Engineer: How does a small protein grip a site made of an exposed strand edge, a nonpolar patch and scattered charges? The target is the bacterial Ribosomal RNA adenine methylase transferase N-terminal domain-containing protein.

Target sequence: MNRYETWFCGTRLWRWMTRRQVLPWVLKGSELGEHVLELGAGPGAATEELAHLAARVTSLEYDHAFAAKLGARVNGSNATAIQGDAATLPFADGTFSSAIAILMLHHLRSHELQDRAFAETWRVLRPGGVFLAFDIRDGWLHRVGHIRSTFVPVAPAGVFARLTNAGFSKVTVDIQRGGFRIRALRAREA

Starting minibinder: MRRRGGGRRVKVRIKFSASDDDDNRLNFTADFEVPADEADDVVRRAVDDKVREARRALEAFVRASR

Modelled complex:
Amino acid sequence: MNRYETWFCGTRLWRWMTRRQVLPWVLKGSELGEHVLELGAGPGAATEELAHLAARVTSLEYDHAFAAKLGARVNGSNATAIQGDAATLPFADGTFSSAIAILMLHHLRSHELQDRAFAETWRVLRPGGVFLAFDIRDGWLHRVGHIRSTFVPVAPAGVFARLTNAGFSKVTVDIQRGGFRIRALRAREA
Amino acid sequence: MRRRGGGRRVKVRIKFSASDDDDNRLNFTADFEVPADEADDVVRRAVDDKVREARRALEAFVRASR
């Protein structure tokens, strides 16, 4: 994440948007269950809200400074910050009831790393667990950040095959509001 | 026909959904505005861009379904 994006994601405006607009839409129709994995917590705009919605939250952040800062901020709560790589999750199979990724997938530098993160997310979810994601469509980022494009966008058009190849089922993609959300299940065992 | 100032806009919504036998689902919504005082080919291209986005999403969904 570049310095402008880092600053913006830490602003009071972004925290407000996350709490009031992004999270309600991403969570619509889904239950998080008892133990939520937050992928790419960044400065933690969603972390505190998730902590109100689940018994436990584990927030993974690749950047050591962001992870340390978030860890200090949530110390003593039901949220725990862990520094780590979404493409190689440091968790056992079936650890989480749900996983959520808000504006993090496009920071993985290749489609291969994104596909690894999908597979790892499936692995660490319990059978019956849900993966939820929100990301910005390329056109929205192009309009806002016109002078540079430093991201590897996730194309909503191709995500169905990528998620089903990772093992997910009942994949829903909602495209609207300059972005899209994903809901995908790790199937329950028969 | 009286010409209006450049602030007049038509609000357009494209909305559709698709699903397959495995309960995979695509829901698409695009909301946009078209300036009513633009030339016909400008209006057409603005609409075509949104329709193209919708078509690509649907085609990819269909190809992913078996």

Analyst: All structures and binding changes here are computed, not measured, with each variant judged by a model's score for its interface. The binder has 66 residues, so higher numbers always belong to the target. Its second strand pairs with the target backbone at V171, V173 and I175, while its helix lies against target A157, F160 and A161.

Engineer: Take L26I, F28R, T29S and A60G. Binder L26 rests on target F160 and I175, F28 on I175, and A60 on A157, while T29 pairs with the I175 backbone.

Analyst: Predicted affinity decreases sharply, so the starting design stays. I26 and S29 keep the old contacts, but G60 hardly reaches A157. R28 still meets I175 but brings positive charge near target R137, a plausible source of repulsion.

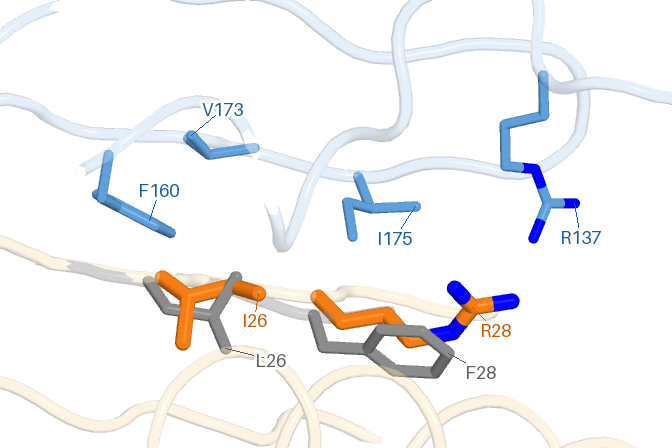
L26I and F28R near target R137, F160, V173 and I175, with old side chains gray, new ones orange and target residues blue. Each close-up shows one of several predicted models, with close polar atoms joined by dashes; the discussion ignores those that don't recur across predictions.

Engineer: What about A46E and K50E, at helix positions with no lasting target contact?

Analyst: This design is superior by the score and becomes the current lead. E50 forms salt bridges with target R137 and R177, while E46 only grazes R177. Binder A30 and F32 also settle against R177, although E53 loses its bridge to R137 and sits near target D138. Acids probably suit this arginine-rich corner.

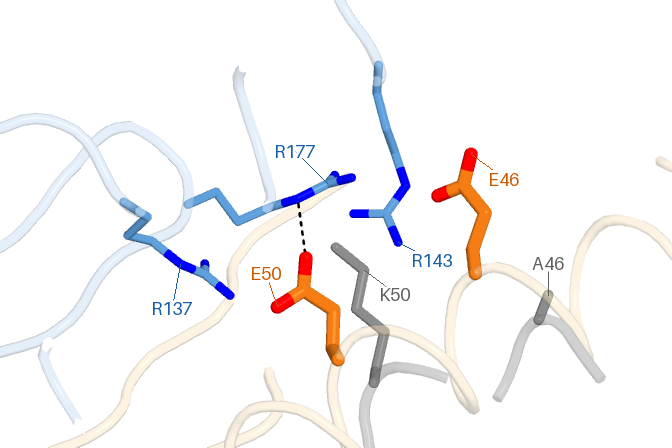
K50E and A46E beside target R137, R143 and R177.

Engineer: Next come F28M, T29Y, F32L and E50F. F28 and T29 meet I175, F32 leans on R177, and E50 bridges the arginines.

Analyst: The set is expected to reduce affinity. M28 and Y29 retain their I175 contacts, and Y29 adds Q176, but L32 and F50 lose hold of the target. E53 regains R137, which apparently cannot offset the loss around R177.

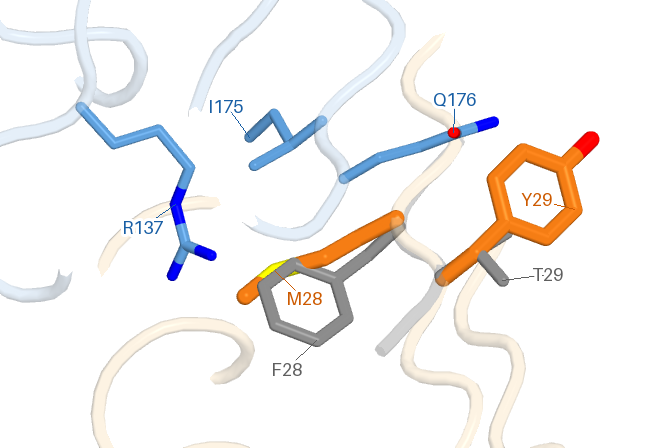
T29Y and F28M with target R137, I175 and Q176.

Engineer: And A30F, D49L, E50Q and A64L? A30 touches R177, D49 brushes R143, E50 holds its salt bridges, and A64 sits against A161.

Analyst: That is far inferior by the score. F30 and Q50 only skim R137, L49 has no stable partner, L64 scarcely meets A161, and F32 leaves R177. Neutral glutamine cannot form salt bridges, which likely contributes, though the larger nonpolar residues may also fit poorly.

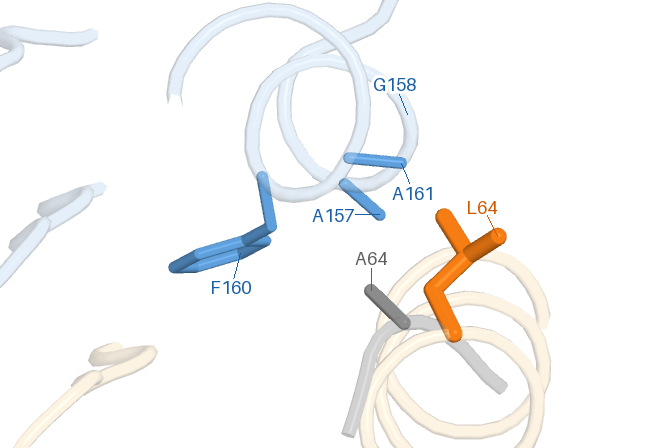
A64L facing target A157, G158, F160 and A161.

Engineer: Consider D22E and R25S. D22 grazes K170, while R25 pairs with the V171 and V173 backbone and lies against T172.

Analyst: Predicted affinity is essentially unchanged, so neither is kept. E22 remains peripheral, and S25 preserves the pairing and hydrogen-bonds to T172. Small contacts shift elsewhere, but the long arginine seems dispensable.

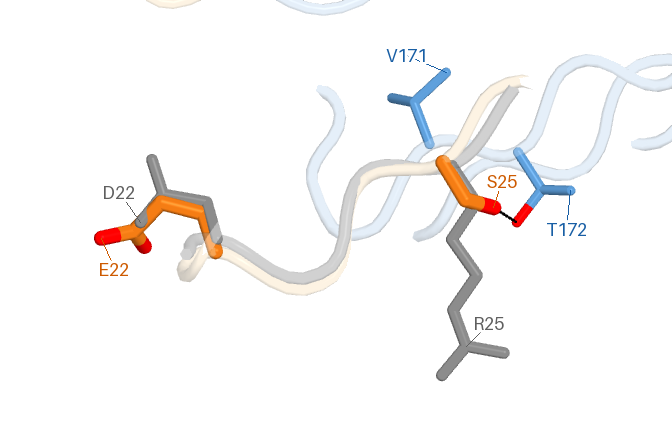
R25S and D22E near target V171 and T172.

Engineer: How do D23W and N24H fare? D23 lightly touches K170 and V171, and N24 hydrogen-bonds to the V171 backbone.

Analyst: Predicted affinity decreases. W23 lies against K170, and H24 keeps the hydrogen bond while touching F160, S169, K170 and V171. The added contact leaves the decline unexplained.

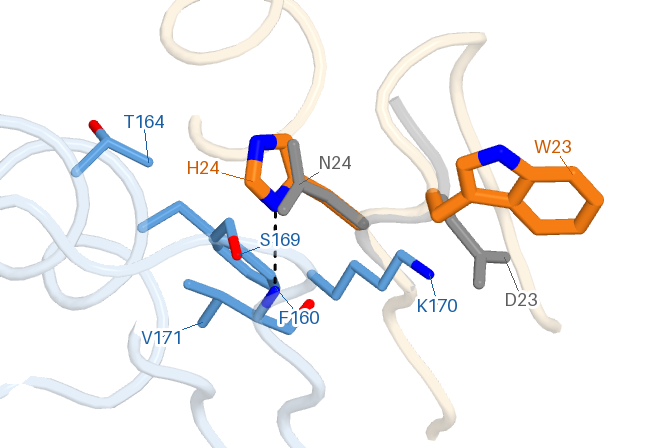
N24H and D23W with target F160, T164, S169, K170 and V171.

Engineer: What of R25V and A60I, changing the strand residue over T172 and the helix residue against A157?

Analyst: The score is about level, and the current lead stands. V25 keeps the pairing and T172 contact, and I60 still meets A157. Elsewhere, R137 trades E50 for E53, and A64 leaves A161. Both mutated positions appear to have room for branched side chains.

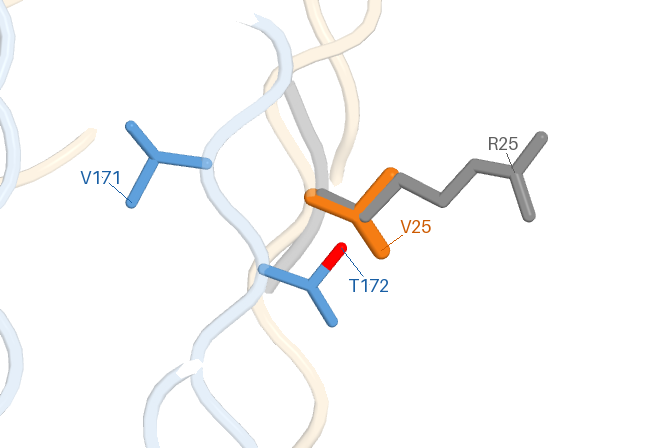
R25V beside target V171 and T172.

Engineer: Now R25P and D49Y. R25 belongs to the paired strand, and D49 only brushes R143.

Analyst: These are expected to reduce affinity greatly, and the model finds no reliable placement for the binder. Proline lacks a backbone NH and distorts strands, so disrupted pairing is the likely cause, though Y49 may contribute.

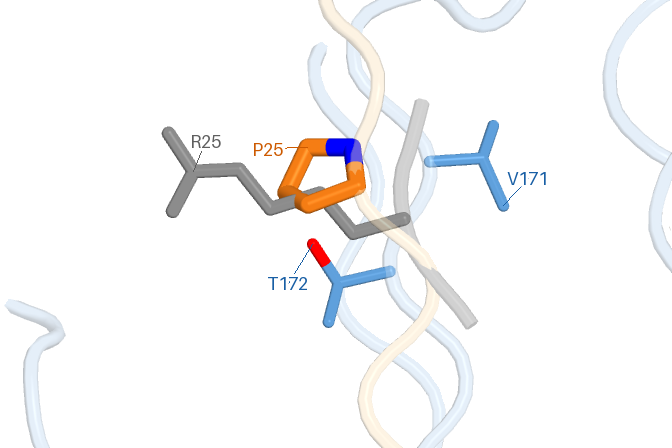
R25P laid onto the earlier design's pose, near target V171 and T172.

Engineer: Suppose N24K joins T29Y. N24 bonds to the V171 backbone, and T29 to that of I175.

Analyst: The pair is inferior by the score. Y29 keeps its pairing, but K24 touches V171 without the hydrogen bond, and A64 loses A161. The missing bond may matter, but the histidine design declines while keeping it, and Y29 appears in another declining design.

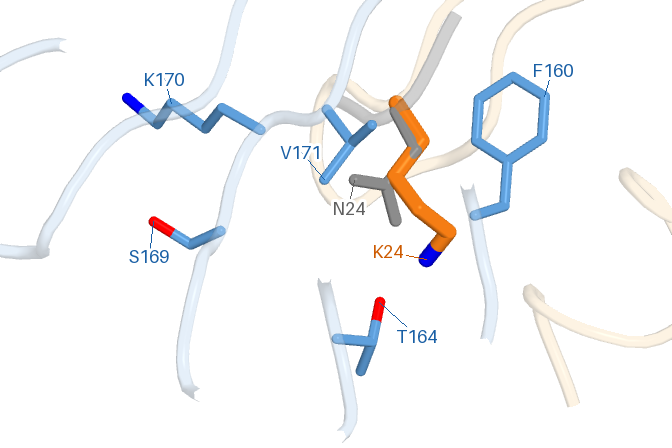
N24K among target F160, T164, S169, K170 and V171.

Engineer: Then K11R, N24S, T29V and E46L? K11 has no stable target partner, N24 and T29 make those same bonds, and E46 grazes R177.

Analyst: Predicted affinity decreases here. S24 and V29 preserve the hydrogen bonds, while R11 and L46 make no lasting contact. A30, F32 and E50 stop nestling against R177, although E53 regains R137. Perhaps the acid at 46 helps position R177, but no design isolates that effect.

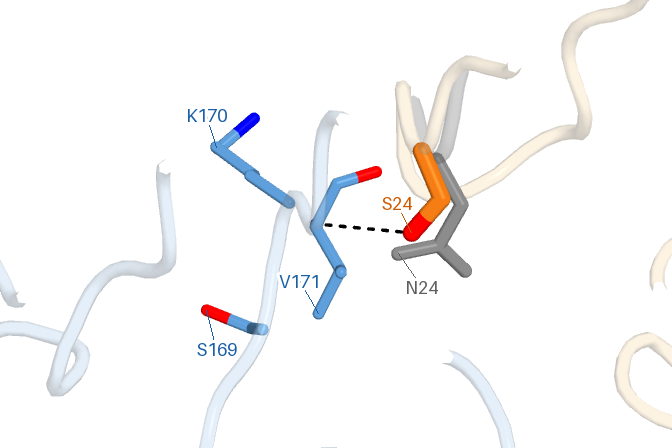
N24S with target S169, K170 and V171.

Engineer: What happens with E46D and A60H, where E46 is at the fringe of R177 and A60 rests on A157?

Analyst: No real change in affinity is expected, so neither carries forward. D46 has no persistent contact, H60 reaches A157 and G158, and binder D31 gains a backbone hydrogen bond with R177. Position 60 again seems to accommodate bulk without clear benefit.

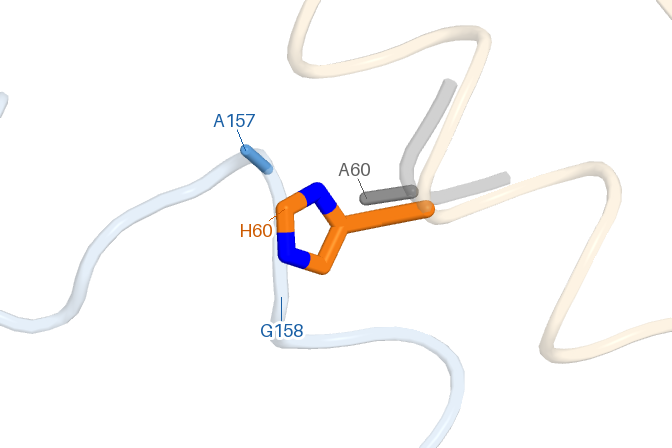
A60H against target A157 and G158.

Engineer: Take D20N, D22E, R25S and E53Y. D20 has no steady partner, D22 grazes K170, R25 pairs with the target strand, and E53 sits near D138.

Analyst: This combination is expected to enhance affinity, and all of it enters the current lead. Y53 lies against R137, D138, P156 and I175, replacing an acid near another acid with a broad aromatic surface. S25 hydrogen-bonds to T172, while N20 and E22 remain peripheral. Since D22E with R25S makes little difference on its own, Y53 is the likeliest contributor, though it is not separated from N20.

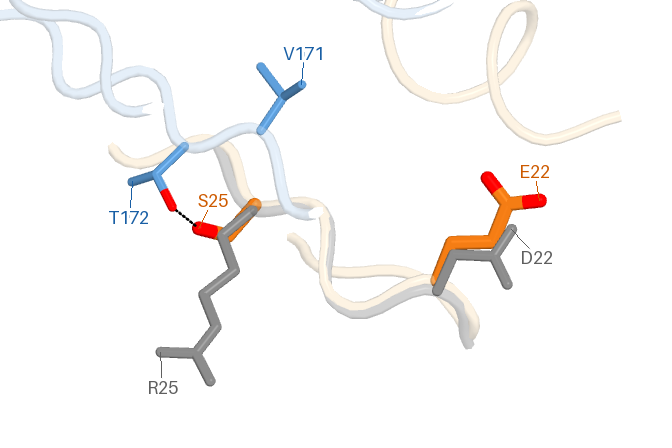
R25S and D22E alongside target V171 and T172.

Engineer: How about L26Y, N27H, F32D and A60V? L26 touches F160, V173 and I175, and N27 pairs with the strand and hydrogen-bonds to D174. F32 meets R177, and A60 meets A157.

Analyst: Predicted affinity decreases steeply. Y26 retains only I175, and H27 keeps the pairing but loses the D174 hydrogen bond. V60 still touches A157, and D32 gains a salt bridge to R177. The central losses probably outweigh that bridge.

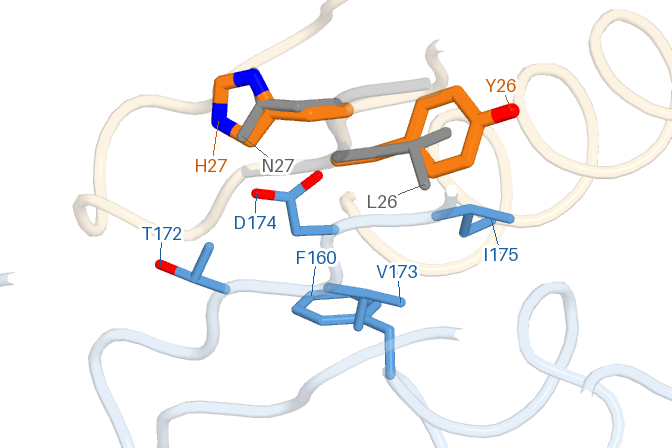
N27H and L26Y with target F160, T172, V173, D174 and I175.

Engineer: Consider T29S, D31G, F32I and F61K. T29 pairs with I175, D31 brushes R177, F32 leans on R177, and F61 rests against F160.

Analyst: The design is markedly inferior by the score, with no trustworthy binding arrangement. Lysine puts charge where aromatic rings met, and serine and glycine may loosen the strand, but these explanations are inferences from chemistry alone.

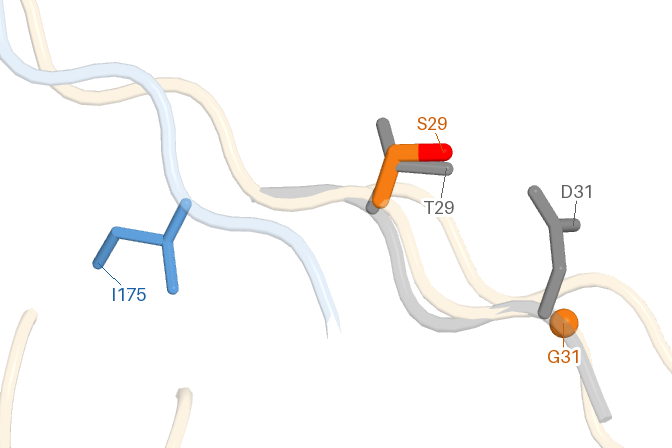
T29S and D31G near target I175.

Engineer: And D23G, S25E, R56E and A60G? D23 touches K170, S25 pairs with the strand and bonds to T172, R56 skims A157, and A60 rests on it.

Analyst: Predicted affinity holds about steady, and the current lead stays. E25 keeps the pairing and lies against T172, while G23, E56 and G60 make only glancing contacts. N24 loses a hydrogen bond to the K170 backbone. These positions seem permissive, which also makes A60G a less likely cause of the drop seen with F28R.

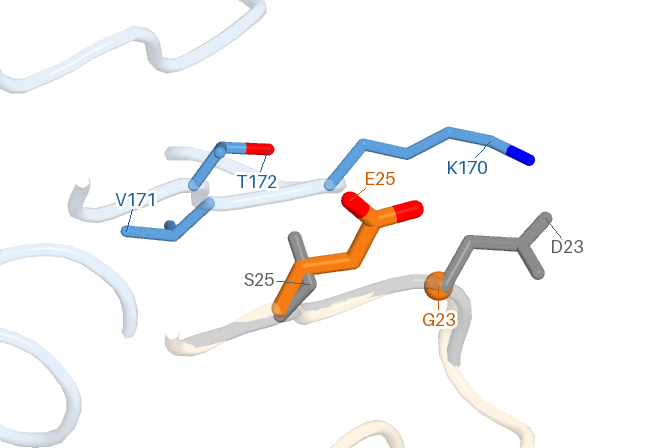
S25E and D23G beside target K170, V171 and T172.

Engineer: What about E22D, L26M, A30Y and E46W? E22 grazes K170, L26 spans F160, V173 and I175, A30 touches R177, and E46 now forms a salt bridge with R177.

Analyst: They are expected to reduce affinity. D22 stays peripheral, M26 loses F160, and W46 gives up the bridge. Y30 hydrogen-bonds to R177, but F32 and E50 no longer fit against it. Losses at both patches probably exceed that gain.

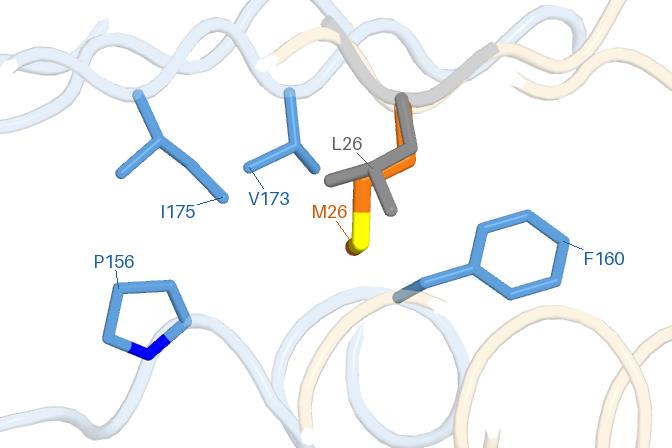
L26M with target P156, F160, V173 and I175.

Engineer: Which design is best overall?

Analyst: The one carrying D20N, D22E, R25S, A46E, K50E and E53Y. It is far superior to the start by the score, and its interface is modelled with confidence.

Final sequence: MRRRGGGRRVKVRIKFSASNDEDNSLNFTADFEVPADEADDVVRREVDDEVRYARRALEAFVRASR

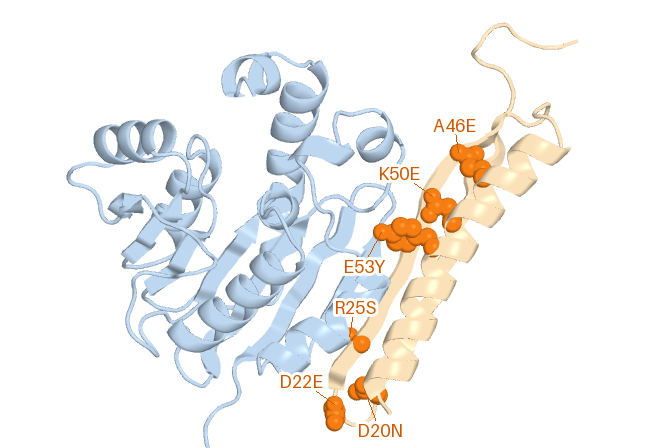
The whole final complex, with the target pale blue, the binder pale orange and side chains that differ from the start as orange spheres.

Engineer: So what does this target want from a binder?

Analyst: The predictions favor an unbroken strand pairing with target V171, V173 and I175 through binder positions 25, 27 and 29. They favor keeping N24 and N27 for hydrogen bonds, and L26, F28 and F61 for nonpolar cover over F160, V173 and I175. Near target R137 and R177, they prefer acids at 46 and 50, supported by A30 and F32, with tyrosine at 53 reaching P156 and I175.

Positions 25 and 60 tolerate varied side chains. The things to avoid appear to be proline in the paired strand, positive charge at 28 or 61, and loss of the acid at 50. Because the mutations come in groups, these single-position preferences remain inferences.